# Varying an antibody against a sugar phosphotransferase EIIA protein

The target is EIIA 2 from Fusobacteriaceae, a component of the phosphoenolpyruvate-dependent sugar phosphotransferase system, which bacteria use to import and phosphorylate sugars. The site spans helices, strands and loops, mixing hydrophobic side chains with charged ones.

Target sequence: MINIIDNKSVSKNEILKIMVSNMVENSDLISDKDIFYKEVLERENVGTTGIGMGVAIPHARTEVVKDIVVSVALLKRPVNFDSLDGEKVKIVILVGAPKGESKKYLELLSSLAKIFRDKKIRESILESTTTECLIEAIAEIG

Starting antibody Fv: VH: QITLKESGPTLVKPTQTLTLTCTVSGFSLTGDFVHWIRQPPGKALEWLGVIGVKGETKYNAAFMSRLTITKDNSKNQVVLTMNNMDPVDTATYYCARREYLHLPLDYWGQGTLVTVSS VL: DIQMTQSPSSLSASVGDRVTITCKASQDILGYLAWYQQKPGKAPKLLIYYADIRFTGVPDRFSGSGYGTDFTFTISSLQPEDIATYFCQQLYSLPWTFGQGTKLEIK

Backbone model:
């Protein structure tokens, strides 16, 4: 799932709530929206998922997710995630996973972090003005 | 291959300042965290502190007044400085990596025993 | 600070035995717990994190479980190379704290 969010809010929690709601509206993979949202917030509260350079990778592994689900959002307004480099975030990659596929999930998170530290990939995503451009930029990652 | 190696003096006199260097390979200090942990002989591991990718630090409050962690990204080095050493600070000192999105300390240095005695 | 208490402090078992080590946190740490193996004269190695996830390259005989305050580490069939001290660690809040360790020996 890939979205451009025209956010009026600069609240991290509100952005995550929007992304969880969109994920549930567009997929059967999440059986309880409120539990998934709560677990994403709890992981974020243990330590920021803002990796720097305007990117964050919020995530949760939970029983209410049936299979690995990934959503990418480009925010029109930067949002504070308390990122490691002090920069506000415009690219949010939300990841949900079931408890049974932990190795695959953790390898995916590490791969996403490495991929999105590439300046060319971030610039391609930031320049996307339509959902189709954003989808193609992500598909080239593999 | 990810490696960390602690180096520095193995004997320090009371009141002196300890300086240990952690040299890293196989990952970038601009992308991952380095923690310092010590283990007094026969006792549990004690977390000392962490340095982040932009040089921000957090320290265990028990050591905060004596402890400084710095780094040099171009030399792949993290430096622990601990003032006013005391015999109770005798321990094996480790540096360890935390991948920035994952919480555990996945790779550790071999450790260096530091003895504090007159 | 969150106190981590391990049981037992030492353990003797035969090759092929099932070994169980427990770890208690002084407050709720959800599932944010890791287990490490430390052989004599060597650095700790990560085995299990987030209570139940095996780190890369860790044999299937090692497993973890638990949530909240009570956690269990299991070796399903003890091997000679498993002689080590095992530590739990909470990953929930700084300062990070460790259990005192369990020495595992072969009979």
């Amino acid at each position: 799932m890939i979205n451009i969010i025209d956010n009026k809010s600069v609240s991290k929690n509100e952005i995550l709530k929007i992304m969880v709601s969109n994920m549930v509206e567009n997929s059967d993979l999440i059986s309880d929206k409120d539990i998934f949202y709560k677990e994403v917030l709890e992981r974020e509260n243990v330590g920021t998922t803002g990796i720097g350079m305007g990117v964050a990778i919020p995530h949760a592994r939970t029983e209410v997710v049936k299979d690995i689900v990934v959503s990418v959002a480009l925010l029109k307004r930067p949002v504070n995630f308390d990122s490691l480099d002090g920069e506000k975030v415009k690219i949010v990659i939300l990841v949900g996973a079931p408890k049974g596929e932990s190795k695959k999930y953790l390898e995916l998170l590490s791969s996403l972090a490495k991929i999105f530290r590439d300046k060319k990939i971030r610039e391609s995503i930031l320049e996307s003005t339509t959902t189709e451009c954003l989808i193609e930029a992500i598909a080239e990652i593999g | 291959q990810i490696t960390l190696k602690e180096s520095g003096p193995t004997l320090v006199k009371p009141t002196q300042t300890l300086t240990l260097t952690c040299t890293v390979s196989g990952f970038s200090l601009t992308g991952d965290f380095v923690h310092w942990i010590r283990q007094p002989p026969g006792k549990a591991l004690e977390w000392l502190g962490v340095i982040g990718v932009k040089g921000e630090t957090k320290y265990n409050a028990a050591f905060m007044s004596r402890l400084t962690i710095t780094k040099d990204n171009s030399k792949n080095q993290v430096v622990l400085t601990m003032n006013n050493m005391d015999p109770v600070d005798t321990a094996t000192y480790y540096c360890a990596r935390r991948e920035y999105l994952h919480l555990p300390l996945d790779y550790w240095g071999q450790g260096t025993l530091v003895t504090v005695s007159s | 600070d969150i106190q981590m208490t391990q049981s037992p402090s030492s353990l003797s078992a035969s090759v092929g035995d099932r070994v169980t080590i427990t770890c208690k946190a002084s407050q709720d740490i959800l599932g944010y717990l890791a287990w490490y193996q430390q052989k004599p004269g060597k650095a700790p190695k990560l085995l299990i994190y987030y209570a139940d996830i095996r780190f890369t390259g860790v044999p299937d005989r090692f497993s973890g479980s638990g949530y909240g305050t009570d956690f269990t580490f299991t070796i399903s069939s003890l091997q000679p190379e498993d002689i080590a001290t095992y530590f739990c660690q909470q990953l929930y809040s700084l300062p990070w704290t460790f259990g005192q360790g369990t020495k595992l020996e072969i009979k």

All structures and outcomes here are computed predictions, untested by experiment. Residues are numbered sequentially along each chain, without an antibody numbering scheme.

At the start, CDR-H3 lay against the target's hydrophobic Ile51, Ile57 and Leu109. The other heavy-chain loops met target Leu84, while the light chain reached target Arg43, Arg61 and Leu106. Each round mutated the best design so far, called the parent.

## Round 1: heavy-chain His102→Leu + light-chain Tyr50→Asp

Heavy-chain His102→Leu + light-chain Tyr50→Asp made for an essentially unchanged binder in the prediction. In CDR-H3, Leu102 rested on target Leu106, whereas histidine had met Leu109. In CDR-L2, Asp50 kept a backbone hydrogen bond to target Arg61 and added a salt bridge. These changes brought no net advantage, so the parent stayed.

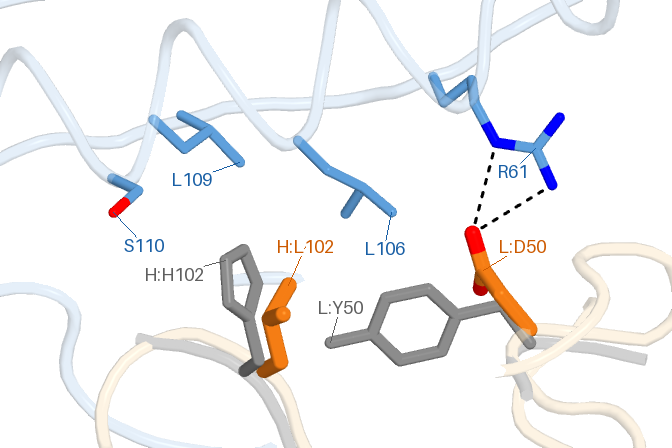
Heavy-chain His102→Leu + light-chain Tyr50→Asp, with old side chains gray, new ones orange, and target Arg61, Leu106, Leu109 and Ser110 blue. Each close-up shows one of several predicted models, with close polar atoms joined by dashes; only those that persist from model to model count as bonds in the text.

## Round 2: heavy-chain Gly31→Tyr + Tyr100→Leu

With heavy-chain Gly31→Tyr + Tyr100→Leu, predicted binding came out stronger than for the parent. Gly31 in CDR-H1 had only grazed target Arg117, but tyrosine packed against it. In CDR-H3, Leu100 held on to target Ile51 and gave up Leu84 and Arg117. An aromatic ring suits arginine's flat charged group, which may explain the gain, though neither mutation was tested alone. Both were carried forward.

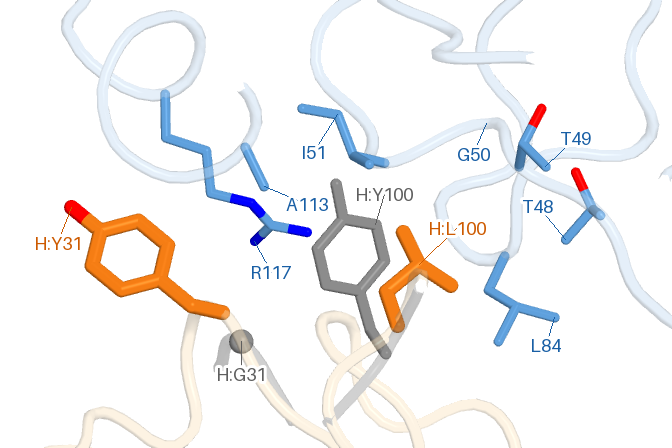
Heavy-chain Gly31→Tyr + Tyr100→Leu near target Ile51, Leu84, Ala113 and Arg117.

## Round 3: heavy-chain Tyr31→Gly + Glu56→Ser + His102→Leu

The variant with heavy-chain Tyr31→Gly + Glu56→Ser + His102→Leu was predicted to bind more weakly than the parent. Gly31 lost the packing on target Arg117, and Ser56 in CDR-H2 let go of target Leu84. Leu102 still touched target Leu106, but lost Leu109 and the hydrogen bond to Ser110 that histidine made in this parent. Any of these losses could have mattered.

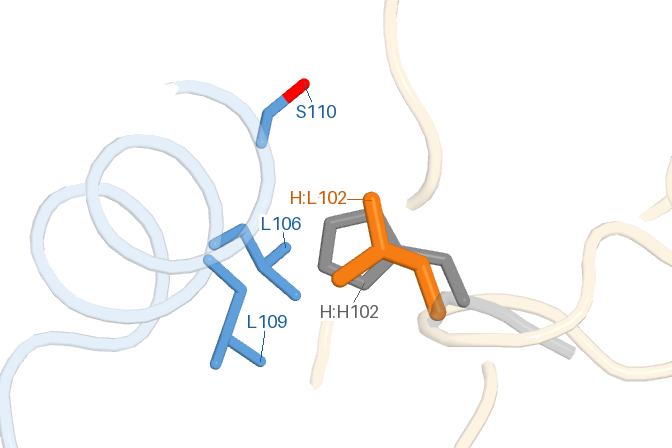
Heavy-chain His102→Leu beside target Leu106, Leu109 and Ser110.

## Round 4: heavy-chain Tyr31→Phe + light-chain Asp52→Phe

Heavy-chain Tyr31→Phe + light-chain Asp52→Phe made for a far worse predicted binder. The antibody could not be placed reliably, leaving its new contacts unknown. Position 31 lost only a hydroxyl, while Asp52 in CDR-L2 lost the charge that had paired with target Arg61, making it the likelier cause.

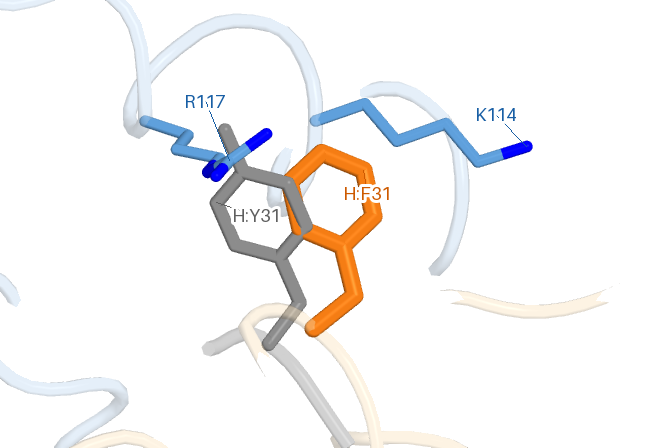
Heavy-chain Tyr31→Phe near target Lys114 and Arg117.

## Round 5: light-chain Tyr32→Phe + Tyr50→Lys

With light-chain Tyr32→Phe + Tyr50→Lys, computed binding came out far weaker than for the parent, and the pose was uncertain. Tyr32 in CDR-L1 had rested on target Arg43 and Val46, while Tyr50 had brushed target Arg61 and Leu106. A lysine near that Arg61 might be repelled, though the missing hydroxyl could also have counted.

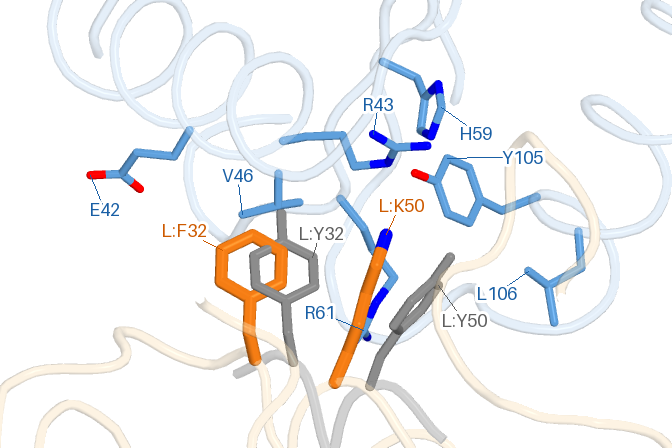
Light-chain Tyr32→Phe + Tyr50→Lys among target Arg43, Val46, Arg61 and Leu106.

## Round 6: light-chain Leu30→Val + Asp52→Phe + Ile53→Leu

Next came light-chain Leu30→Val + Asp52→Phe + Ile53→Leu, expected to bind far more weakly than the parent. No dependable complex emerged. In the parent, Leu30 of CDR-L1 met target Glu42, and Ile53 of CDR-L2 met target Arg61, Ser102 and Leu106. A second large drop involving Asp52→Phe pointed toward the lost salt bridge, without isolating it.

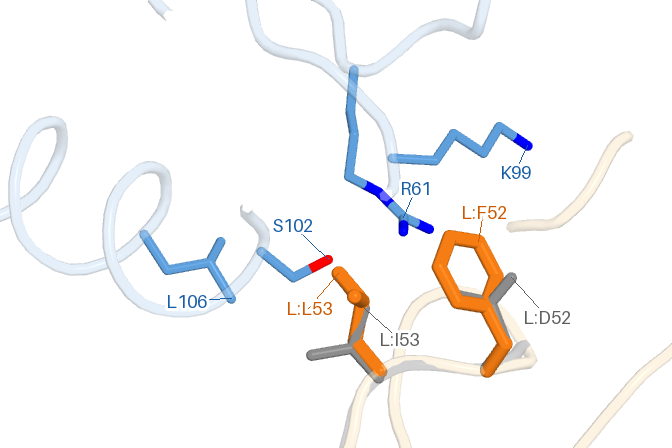
Light-chain Asp52→Phe + Ile53→Leu, laid onto the parent's pose, near target Arg61, Lys99, Ser102 and Leu106.

## Round 7: heavy-chain Tyr31→Ala + Glu99→Leu

In the model, heavy-chain Tyr31→Ala + Glu99→Leu made for a far worse binder, with no trustworthy placement. Alanine removed the ring that had covered target Arg117. Glu99 in CDR-H3 had scarcely reached target Ser110, so its contacts explained little, though it may have helped shape the loop.

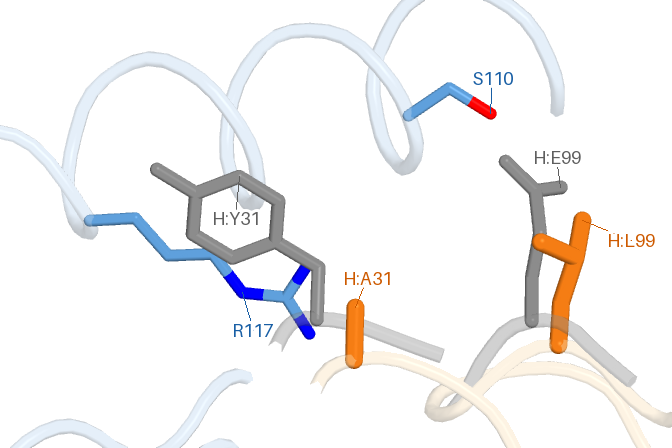
Heavy-chain Tyr31→Ala + Glu99→Leu with target Ser110 and Arg117.

## Round 8: heavy-chain Phe33→Trp + Leu103→Met

With heavy-chain Phe33→Trp + Leu103→Met, modelled binding came out weaker than for the parent. Trp33 in CDR-H1 still met target Leu84, while Met103 in CDR-H3 kept target Val46 but lost Arg43. Elsewhere, heavy-chain Tyr31 gained target Met53 and heavy-chain His102 lost target Leu109. The larger ring or the unbranched methionine may have disturbed the fit.

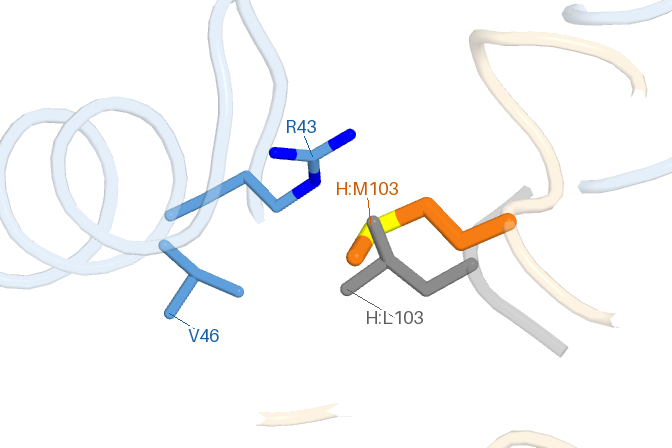
Heavy-chain Leu103→Met beside target Arg43 and Val46.

## Round 9: heavy-chain Tyr31→Ala + Lys54→Arg

The design carrying heavy-chain Tyr31→Ala + Lys54→Arg was predicted to bind more weakly than the parent. Lys54 in CDR-H2 had touched only target Asp85. Arginine also packed against target Ser83 and Leu84 and hydrogen-bonded to their backbones. However, Ala31 no longer reached target Arg117, a loss that may have outweighed those additions.

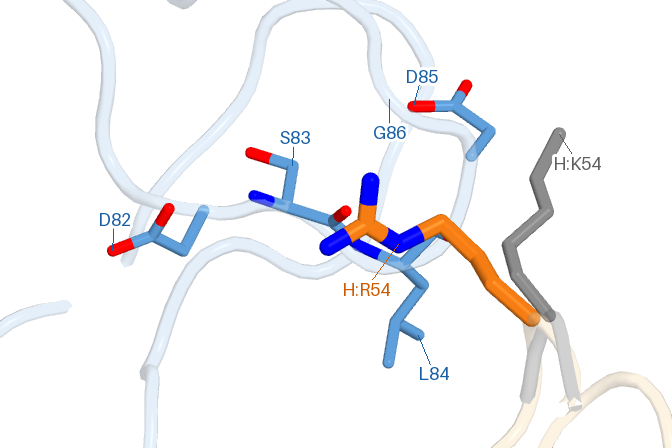
Heavy-chain Lys54→Arg near target Ser83, Leu84 and Asp85, with the parent laid onto the new pose.

## Round 10: heavy-chain Lys54→Phe + Leu100→His

Heavy-chain Lys54→Phe + Leu100→His made for a better predicted binder. Phe54 kept lysine's contact with target Asp85 and spread onto Gly52 and Leu84, plausibly because a flat ring can lie close against glycine and leucine. His100 kept target Ile51, added Thr49 and Leu84, and hydrogen-bonded to the backbone of target Thr48. Either could have helped, and both entered the new parent.

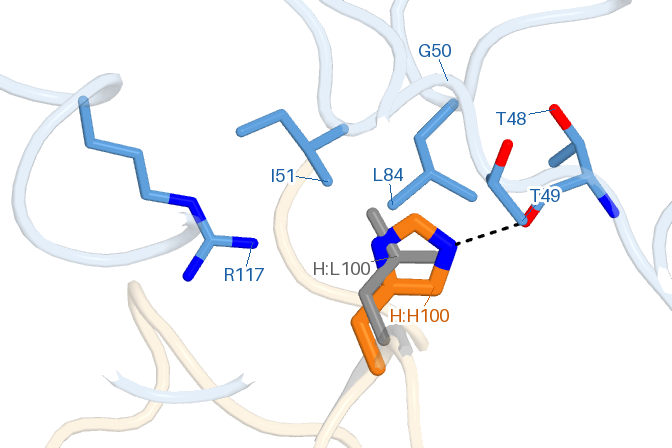
Heavy-chain Leu100→His among target Thr48, Thr49, Ile51 and Leu84.

## Round 11: heavy-chain Tyr31→Asp + Glu56→Ser

With heavy-chain Tyr31→Asp + Glu56→Ser, predicted binding came out weaker than for the parent. Asp31 preserved tyrosine's packing and backbone hydrogen bond with target Arg117 and added a salt bridge, while Ser56 largely withdrew from target Leu84. Charged groups must shed water to pair, so the bridge may not have repaid the loss of the ring and of Glu56's packing.

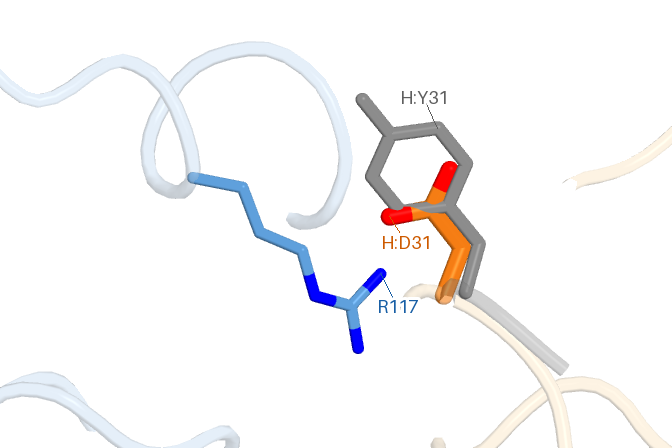
Heavy-chain Tyr31→Asp beside target Arg117.

## Round 12: heavy-chain Val53→Ile + His100→Leu + Pro104→His

The variant with heavy-chain Val53→Ile + His100→Leu + Pro104→His was computed to bind more strongly than the parent. In CDR-H2, Val53 had skimmed target Arg117, whereas the longer isoleucine settled on target Leu84. Leu100 gave up histidine's hydrogen bond and its contacts with target Thr49 and Leu84, but kept Ile51. Both it and heavy-chain Leu101 now reached target Ala113.

Position 104 in CDR-H3 made no lasting target contact before or after, so any effect was probably indirect. Better hydrophobic packing may have outweighed several lost hydrogen bonds. All three mutations were carried forward.

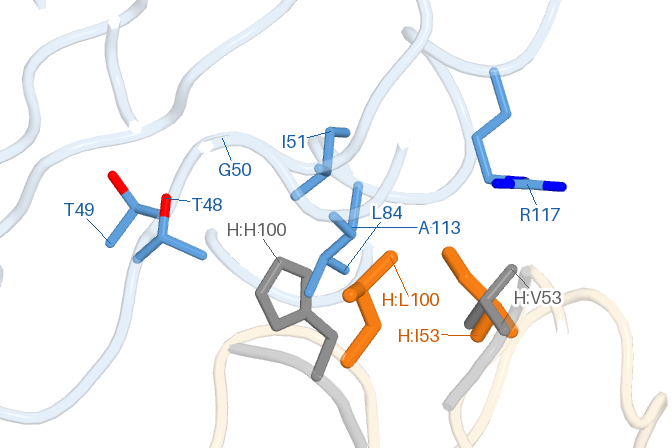
Heavy-chain Val53→Ile + His100→Leu near target Thr48, Ile51, Leu84, Ala113 and Arg117.

## Round 13: heavy-chain Tyr31→Arg + Leu100→Gln + Leu101→Trp

Heavy-chain Tyr31→Arg + Leu100→Gln + Leu101→Trp made for a far worse binder in the prediction, which gave no reliable pose. Leu101 in CDR-H3 had nestled among target Thr49, Ile51, Ile57, His59, Leu109 and Ala113, where tryptophan may not fit. Arg31 also risked repelling target Arg117, and Gln100 made a hydrophobic contact position polar, so the cause remained open.

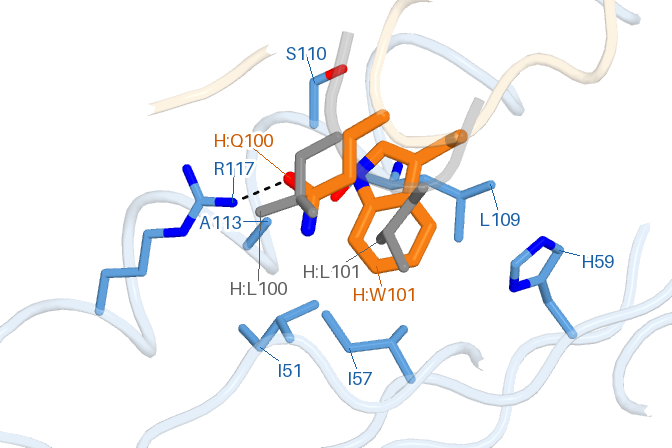
Heavy-chain Leu100→Gln + Leu101→Trp among target Ile51, Ile57, His59, Leu109 and Ala113.

## Round 14: light-chain Tyr32→Asn + Tyr92→Pro

With light-chain Tyr32→Asn + Tyr92→Pro, modelled binding came out far weaker than for the parent. The small Asn32 lost target Arg43 and only grazed Val46. Pro92 in CDR-L3 still met target Val46, as tyrosine had. Lost ring packing at position 32 was a plausible cause, although proline might also have strained its loop.

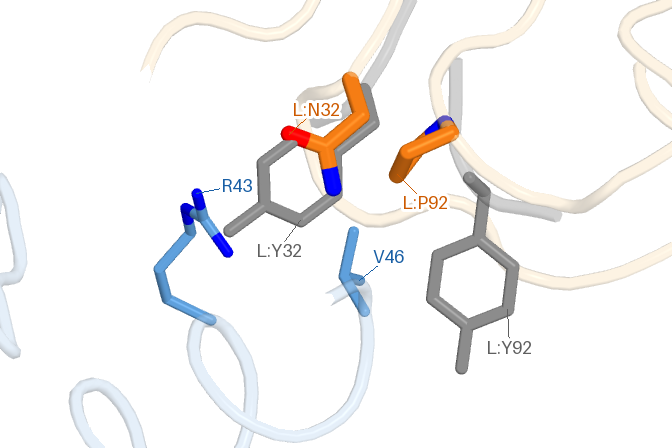
Light-chain Tyr32→Asn + Tyr92→Pro beside target Arg43 and Val46.

## Round 15: heavy-chain Phe54→Asn + His102→Leu

The design carrying heavy-chain Phe54→Asn + His102→Leu was expected to bind more weakly than the parent. Asn54 lost target Gly52 and hardly reached Leu84 and Asp85. Leu102 kept target Leu109 but lost Leu106 and the hydrogen bond to Ser110, which leucine's side chain cannot form. Either mutation could explain the decline, and the parent stayed.

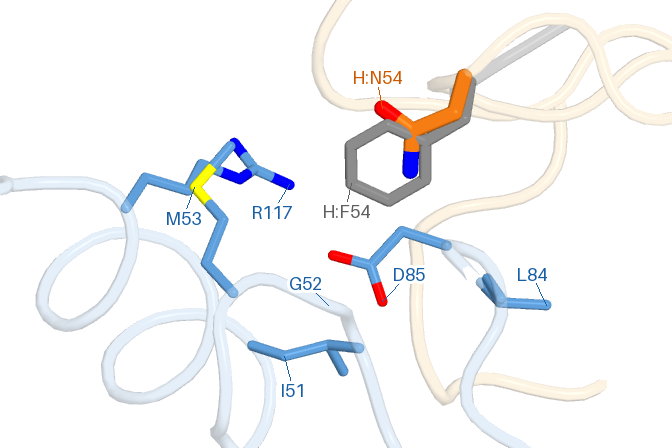
Heavy-chain Phe54→Asn near target Gly52, Leu84 and Asp85.

## The resulting design

The best design came from round 12 and was predicted to bind far better than the start. It differed by heavy-chain Gly31→Tyr + Val53→Ile + Lys54→Phe + Tyr100→Leu + Pro104→His, with the light chain unchanged.

Final sequence: VH: QITLKESGPTLVKPTQTLTLTCTVSGFSLTYDFVHWIRQPPGKALEWLGVIGIFGETKYNAAFMSRLTITKDNSKNQVVLTMNNMDPVDTATYYCARRELLHLHLDYWGQGTLVTVSS VL: DIQMTQSPSSLSASVGDRVTITCKASQDILGYLAWYQQKPGKAPKLLIYYADIRFTGVPDRFSGSGYGTDFTFTISSLQPEDIATYFCQQLYSLPWTFGQGTKLEIK

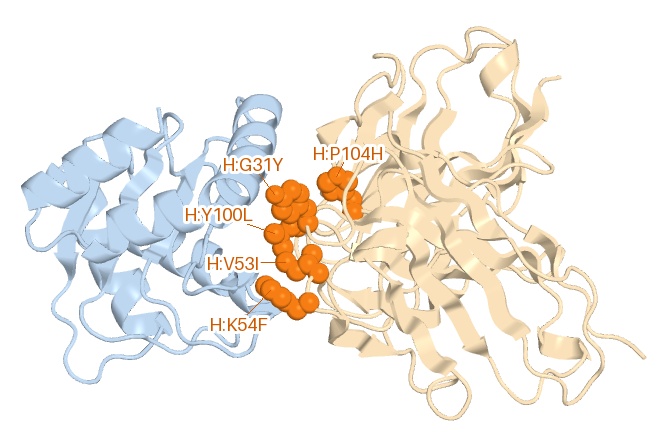
The whole final complex, with the target pale blue, the binder pale orange and side chains that differ from the start as orange spheres.

## What this target wants from a binder

The predictions favored a largely hydrophobic CDR-H3 at the centre: heavy-chain Leu101 among target Ile51, Ile57 and Leu109, and heavy-chain Leu103 on target Arg43 and Val46. Heavy-chain position 100 accepted leucine or histidine. At 102, histidine seemed preferable to leucine once it hydrogen-bonded to target Ser110.

Around that centre, they favored heavy-chain Tyr31 against target Arg117, and the nonpolar heavy-chain Phe33, Ile53 and Phe54 around target Leu84. They also favored keeping light-chain Tyr32 on target Arg43 and Val46, and the acidic light-chain Asp52 opposite target Arg61.

Because mutations always came in groups, these preferences are inferences. The predictions argued against replacing heavy-chain Tyr31 or Glu99, enlarging heavy-chain Leu101, shrinking light-chain Tyr32, and removing negative charge or adding positive charge near target Arg61. Extra salt bridges and hydrogen bonds did not reliably improve predicted binding, whereas every improved design had gained aromatic or aliphatic packing.